The starting design is a 90-residue helical minibinder that lies against the YjbR protein from Paucidesulfovibrio, mainly through its first two helices.

Target sequence: MADDFRTLLKEAYRSPDGWGRTYEELKVGGVFTLSVQASDTHSSTPEEILDDPFQYEAFEVTLSQDDAPFIDTPGKGAWDELKQRPWAEKFGRGYIAGVRVAEYLPVAEVQRVFDDLEAYAENKGK

Starting binder sequence: SSIKEIALGFLEFLGNYPDEIPKEPHEKDKLLRRLKLIGAMLIDNGEKFSEEEKEEIRRNLSKLKESAEKDPQLKEYYELAKEVFSPYIQ

The two are predicted to dock like this:
């Protein structure tokens, strides 16, 4: 099974002239969506398009919860519990309503978020 | 999220949270380029909006326009958002 989130990153879009690129969103635990992005239009390290995702030191990560109260809605959804995690302080209001965004999130922290969300979703499903 | 959901959410942010829109040059340039990217993706995917979605677009463009009239630093955001979304609400 995949142990490193970077092996899951697949290009979703690249403009014909090559100036923009997005990765496909990651579905985590059947309930969370992580958008893990790095490009010249995202808060990644470096802020440029690289072919190999293992060359980045940091990514822009957007977190949301599917088909449930919005993650940033107080008293609803999973954020009330997840905000206690050490990585949660990195996530603030995003540029899209209902999501949380971490900018320049180091690779190790992205992996921790990914793993914590999988574990959280598995435990809630029990 | 689909590109339509991303585009609608981004415009909703611009319309409803004008005080949170980045005005510092580096962050502003990055966000404007992201709006351009969203626009290109909408075109390349041949996206169409429902009547409810079109009304949402009109509403949020109007809110952003009002904000840009009060704060000249938001004018570029409004002009670009109008360019990106106007073809869909004609």
């Amino acid at each position: 099974m995949a142990d490193d989130f970077r092996t899951l990153l697949k290009e979703a879009y690249r403009s014909p002239d090559g100036w923009g690129r997005t990765y496909e969103e990651l579905k985590v635990g059947g309930v969370f969506t992580l958008s893990v992005q790095a490009s010249d239009t995202h808060s990644s390290t470096p802020e440029e398009i690289l072919d190999d995702p293992f060359q980045y030191e940091a990514f822009e990560v957007t977190l949301s919860q599917d088909d449930a109260p919005f993650i940033d809605t107080p008293g609803k959804g999973a954020w009330d519990e997840l905000k206690q995690r050490p990585w949660a302080e990195k996530f603030g209001r995003g540029y899209i309503a209902g999501v949380r965004v971490a900018e320049y999130l180091p690779v190790a922290e992205v992996q921790r978020v990914f793993d914590d969300l999988e574990a959280y979703a598995e435990n809630k499903g029990k | 999220s689909s590109i339509k959901e991303i585009a609608l959410g981004f415009l909703e942010f611009l319309g409803n949270y004008p005080d949170e829109i980045p005005k510092e040059p580096h962050e502003k340039d990055k966000l404007l380029r992201r709006l351009k990217l969203i626009g290109a993706m909408l075109i390349d995917n041949g996206e169409k909006f429902s009547e409810e979605e079109k009304e949402e677009i009109r509403r949020n463009l109007s809110k952003l326009k009002e904000s840009a009239e009060k704060d000249p630093q938001l004018k570029e955001y409004y002009e670009l958002a109008k360019e990106v979304f106007s073809p869909y609400i004609q």

Helix 1 sets I6, F10 and F13 against a target loop carrying Y95 and I96, and the binder loop that follows reaches the target's R93. Helix 2 begins with a polar stretch, where H26, K30, R33 and R34 meet target residues D40 to S43, E47 and E60. Farther along, its K36, L37, M41 and D44 cover the target's Y13, W19 and G20.

All structures and binding outcomes here are computed predictions, and none has been tested by experiment. Each mutant is built from, and compared with, the working design, meaning the best one so far.

## Mutant 1: M41F

Binder M41, in helix 2, rests against Y13 on a target strand and is swapped for phenylalanine. In this model, M41F appears to leave the binder far worse at binding the target. No reliable bound arrangement emerges, so the new contacts are unknown. A rigid ring may be unable to settle where flexible methionine fits. The swap is dropped.

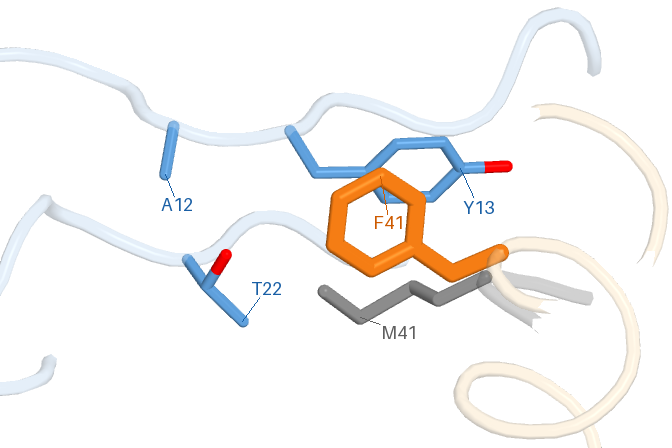
M41F beside target A12, Y13 and T22, with the old side chain in gray, the new one in orange and target residues in blue. Each close-up shows one of several predicted models, with close polar atoms joined by dashes; the text follows the consensus of the predictions, so the two can differ.

## Mutant 2: E12D, R34N and M41R

Binder E12, in helix 1, only grazes target A97, while M41 lies on Y13. Binder R34, in helix 2, leans on target T41 and H42, hydrogen bonds to the T41 backbone and forms a salt bridge with E60. For this triple mutant, the predicted affinity declines sharply, and the starting design stays.

The model cannot place the binder with confidence. Asparagine is short and uncharged, so it cannot replace the salt bridge, and arginine brings charge to a nonpolar contact. Either could matter, but the blame cannot be divided among the three swaps.

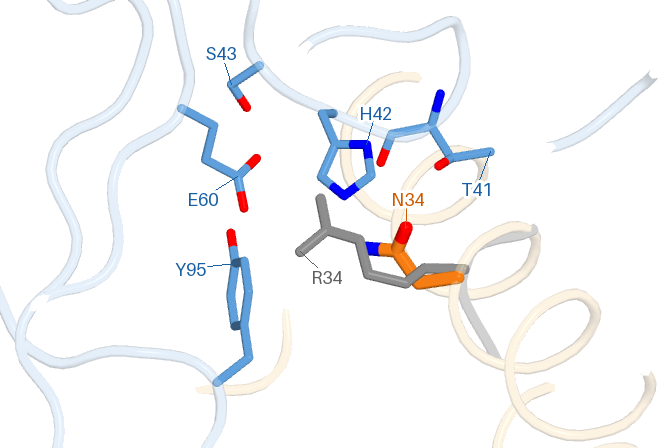
R34N, with the mutant laid onto the earlier design's pose, near target T41, H42, S43, E60 and Y95.

## Mutant 3: L37F

Binder L37, in helix 2, nestles against target Y13, W19 and G20. Per the model, L37F probably lowers affinity for the target by a wide margin. The complex is too uncertain to read contacts from. Phenylalanine is also hydrophobic, so its larger, flatter shape is the likelier problem. Leucine stays.

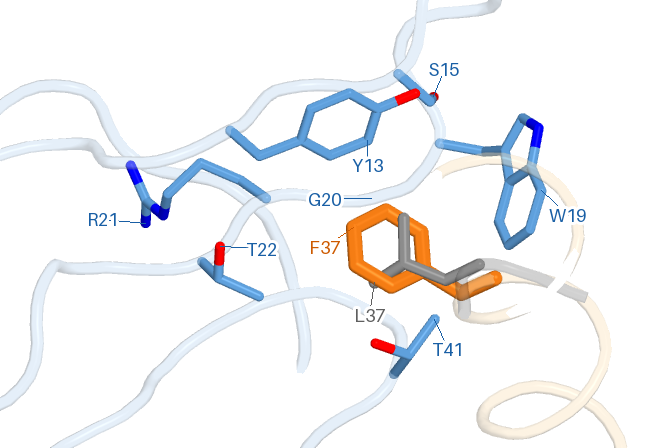
L37F among target Y13, S15, W19, G20, R21, T22 and T41.

## Mutant 4: R34L

Binder R34, with its links to target T41, H42 and E60, now changes alone. Within the binder, the R34L swap greatly decreases predicted affinity for the target, and it is discarded. Again no dependable placement is found. Leucine can mimic part of arginine's hydrocarbon stem, but offers neither a side-chain hydrogen bond nor a charge for E60, which suggests that the polar tip matters.

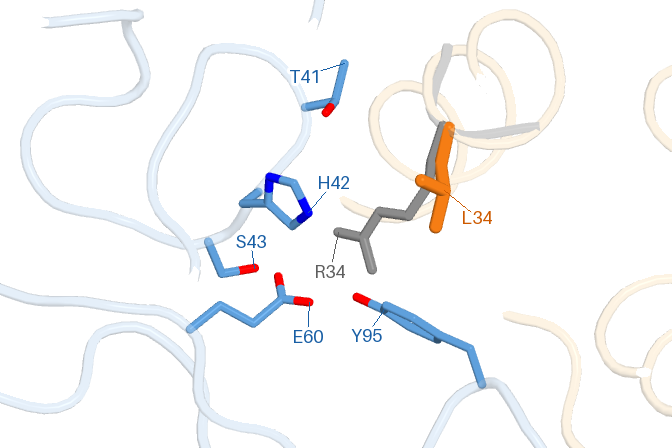
R34L near target T41, H42, S43, E60 and Y95.

## Mutant 5: F10M

Binder F10, in helix 1, presses against target Y95. In this model, F10M appears to leave the binder no better or worse at binding the target. Methionine only brushes Y95 and I96, so close ring contact from this position seems dispensable, perhaps because binder F13 and L31 also cover Y95. The working design keeps F10.

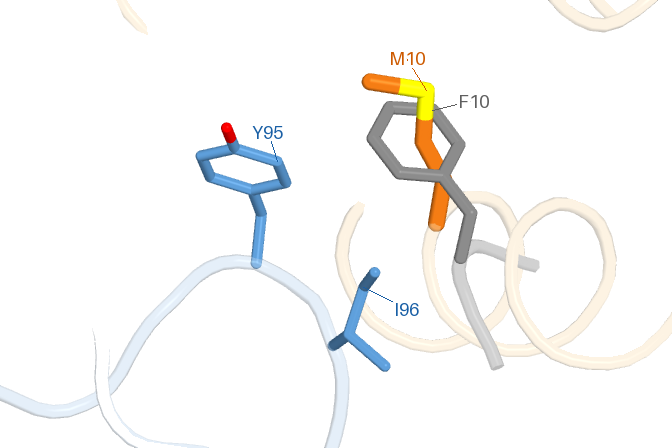
F10M beside target Y95 and I96.

## Mutant 6: F13Q

Binder F13, a helical turn farther on, also lies against target Y95. For the F13Q mutant, the computed affinity declines. Glutamine still reaches Y95, but a polar amide is probably a poorer partner for the tyrosine ring than a broad nonpolar face. F13 is retained.

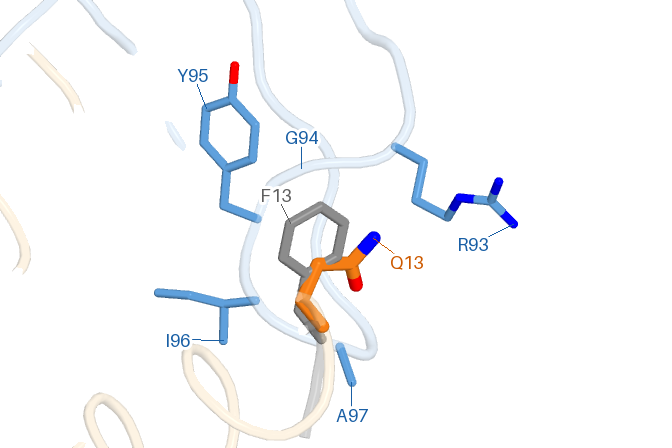
F13Q beside the target loop from R93 to A97, including Y95.

## Mutant 7: Y17R

Binder Y17, in the loop after helix 1, rests on target R93. Per the model, Y17R probably boosts affinity for the target, and this mutant becomes the working design.

Arginine keeps the contact with R93 and adds a hydrogen bond to the backbone of target G94. It also brings two positive charges close together, and binder E20 loses its salt bridge with R93. The backbone bond may outweigh these costs, and the flat ends of arginines can stack despite their like charge.

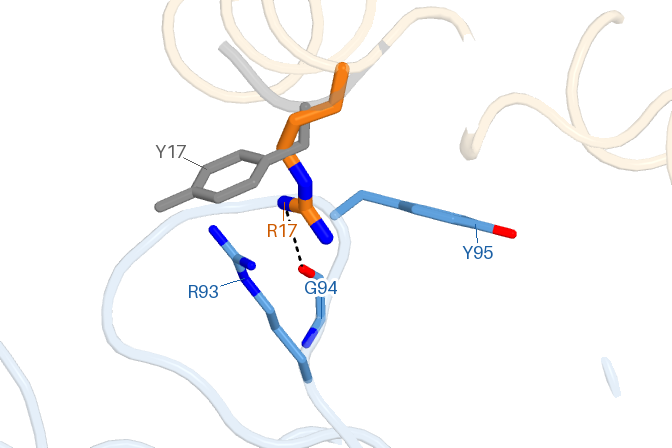
Y17R beside target R93, G94 and Y95.

## Mutant 8: R33K

In the working design, R33 of helix 2 hydrogen bonds to the backbone of target D40 and touches T41. Within the binder, the R33K swap leaves predicted affinity essentially unaltered. Lysine keeps the T41 contact but loses the bond to D40, while binder R17 gains one to the backbone of target Y95. Either the D40 bond counts for little or the two changes offset each other. The swap is not adopted here.

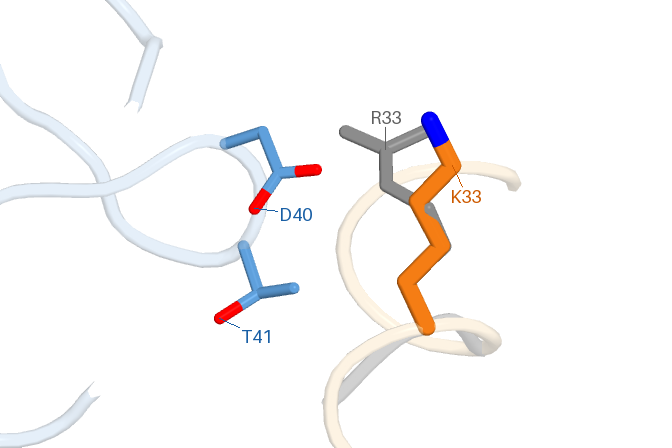
R33K beside target D40 and T41.

## Mutant 9: M41F

The swap of binder M41, which still leans on target Y13, is repeated with R17 present. In this model, M41F appears to leave the binder much worse at binding, and it is rejected. The bound arrangement is once more unresolved, so the gain from R17 does not seem to compensate for a ring here.

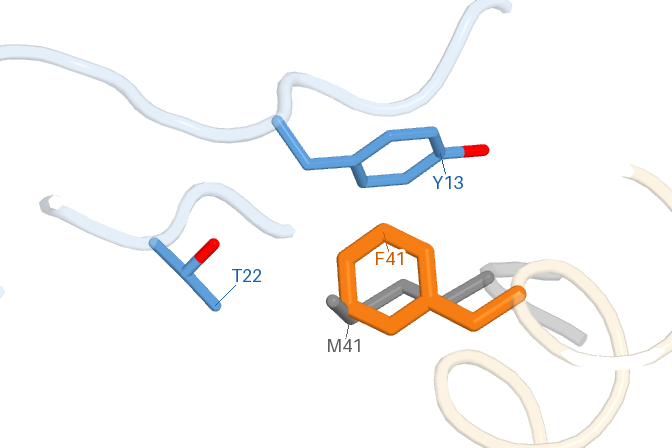
M41F near target Y13 and T22.

## Mutant 10: S1F

S1, at the binder's amino terminus, makes a backbone hydrogen bond to target E25. For the S1F mutant, the predicted affinity improves, and F1 joins R17 in the working design.

The E25 bond survives, as a main-chain interaction can, and the new ring settles against target S64, I96 and V99. Binder R17 also gains a hydrogen bond to the backbone of target Y95. The likely benefit is that phenylalanine covers a largely nonpolar patch that serine is too small to reach.

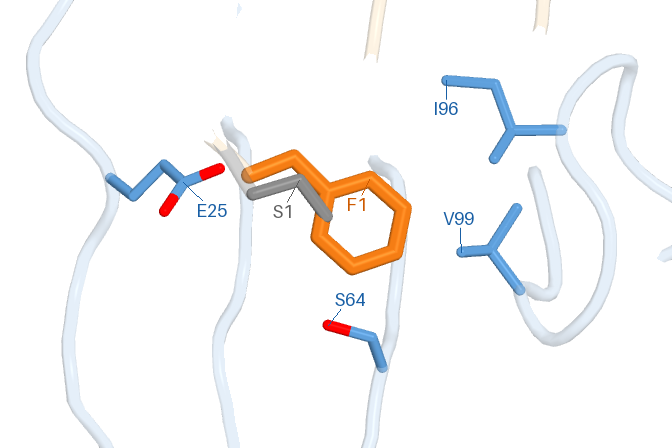
S1F with target E25, S64, I96 and V99.

## Mutant 11: M41F

Binder M41, on target Y13, is swapped again, now alongside both F1 and R17. Per the model, M41F probably lowers affinity steeply, so methionine stays. This time the contacts can be read: F41 does touch Y13, and binder R17 loses its bond to the Y95 backbone. These changes hardly explain so large a drop, though a poorly fitting ring would be consistent with all three attempts.

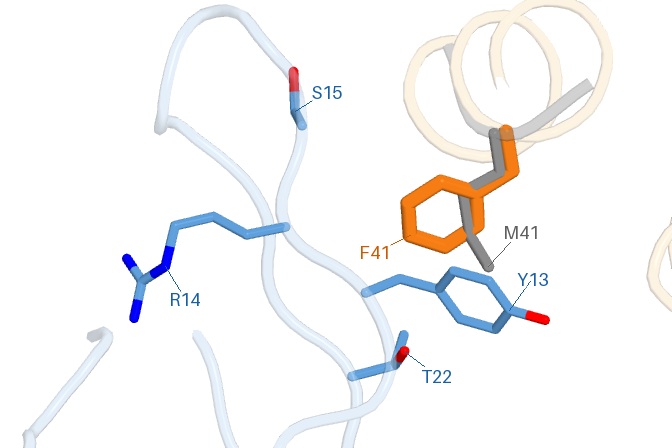
M41F near target Y13, R14, S15 and T22.

## Mutant 12: L37F

Binder L37 still sits against target Y13, W19 and G20 when phenylalanine is retried. Within this binder, the L37F swap decreases predicted affinity and is set aside. The ring keeps leucine's partners and extends to target S15, R21 and T22, but binder R33 loses touch with target T41. The extra bulk may nudge helix 2 out of position, so touching more residues need not mean a better fit.

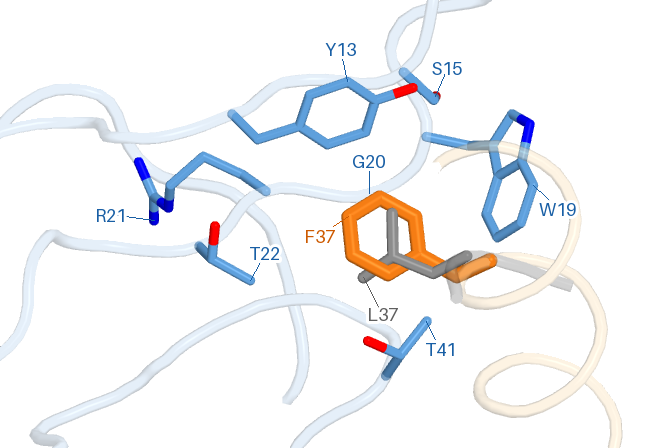
L37F against target Y13, S15, W19, G20, R21 and T22, with T41 also shown.

## Mutant 13: L31Y

Binder L31 meets target Y95 from helix 2. In this model, L31Y appears to leave the binder worse at binding the target, and it is not kept. The new tyrosine loses the Y95 contact and only skims target E103, while binder R17 loses its bond to the Y95 backbone. Possibly the hydroxyl is hard to accommodate and turns the ring away.

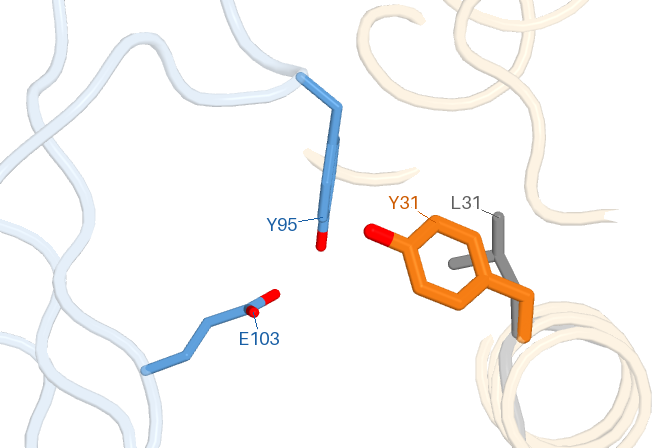
L31Y near target Y95 and E103.

## Mutant 14: L31F, R33K and L80E

Binder L31 contacts target Y95, R33 contacts target T41, and L80, in helix 4, has no lasting contact with the target. For this triple mutant, the predicted affinity improves, and all three swaps enter the working design.

F31 stays on Y95, K33 stays on T41, and E80 still has no steady partner on the target. Binder F10 now also reaches target I96, although R17 loses its bond to the Y95 backbone. Better nonpolar packing around Y95 and I96 is a plausible reason, and R33K alone was neutral earlier. However, neither L31F nor L80E is tested alone, so no single swap earns the credit.

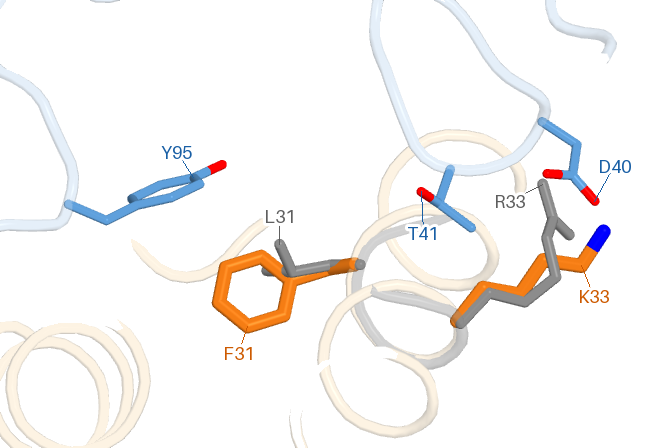
R33K and L31F with target D40, T41 and Y95.

## Mutant 15: H26M

Binder H26, early in helix 2, lies against target E47 and hydrogen bonds to it. Per the model, H26M probably lowers affinity drastically, and no trustworthy complex is obtained. Methionine cannot donate a side-chain hydrogen bond to the carboxylate, which may remove an anchor for this end of the helix. H26 remains.

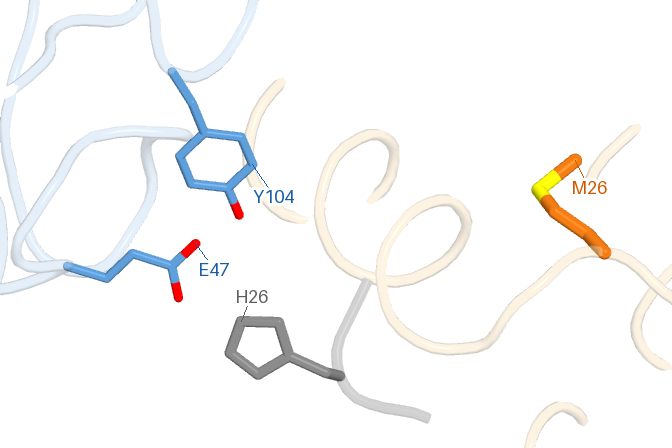
H26M, with the mutant laid onto the earlier design's pose, near target E47 and Y104.

## Mutant 16: F1M, I6F and R17N

Binder F1 bonds through its backbone to target E25 and covers S64, I96 and V99. Binder I6 touches target I96, and R17 lies along target R93 and bonds to the G94 backbone. Within the binder, these swaps together greatly decrease predicted affinity, and none is kept.

M1 retains E25 and I96 but loses S64 and V99, and F6 still meets I96. N17 hydrogen bonds to R93 instead of G94. Elsewhere, binder F10 loses target I96 and binder R34 loses target H42. The contacts that accompanied two earlier gains are thus eroded at once, which may explain the decline, though the individual effects cannot be separated.

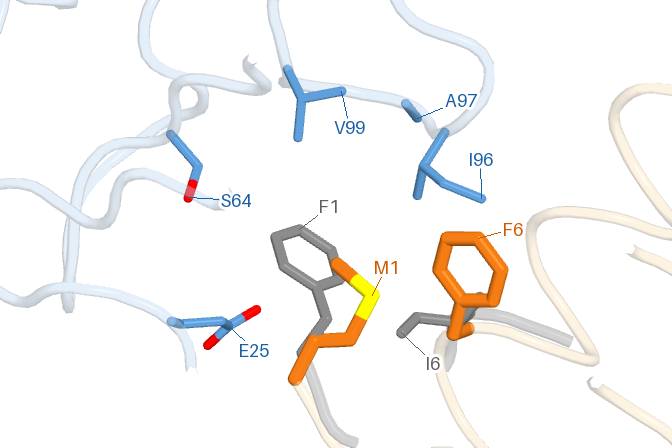
F1M and I6F near target E25, S64, I96, A97 and V99.

## What the target wants

The best design overall is mutant 14, which carries S1F, Y17R, L31F, R33K and L80E. It is predicted to bind far better than the starting design, with a confidently modelled interface in which binder E20 again pairs with target R93.

Final binder sequence: FSIKEIALGFLEFLGNRPDEIPKEPHEKDKFLKRLKLIGAMLIDNGEKFSEEEKEEIRRNLSKLKESAEKDPQLKEYYEEAKEVFSPYIQ

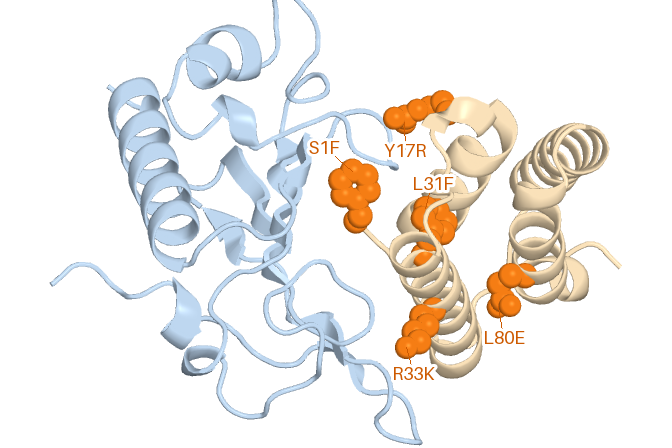
The final complex, with the target in pale blue, the binder in pale orange and the side chains that differ from the start as orange spheres.

The predictions favor nonpolar cover for target Y95, I96 and V99, with phenylalanine at binder positions 1 and 13. Position 31 accepts leucine or phenylalanine, and position 10 tolerates methionine. At position 17 they favor arginine, which reaches the target's G94 backbone despite the nearby charge of R93.

Along helix 2, they favor a hydrogen-bonding histidine at 26 for target E47, and arginine at 34 for target T41 and E60. Position 33 takes either arginine or lysine. Binder K30, bonded to target S43, E47 and Y104, and D44, bonded to target Y13, also belong to the interface but remain untested. Over target Y13 and W19, the predictions prefer aliphatic side chains, leucine at 37 and methionine at 41.

The swaps to avoid, by these predictions, are phenylalanine at 37 or 41, nonpolar replacements at 26 or 34, glutamine at 13 and tyrosine at 31.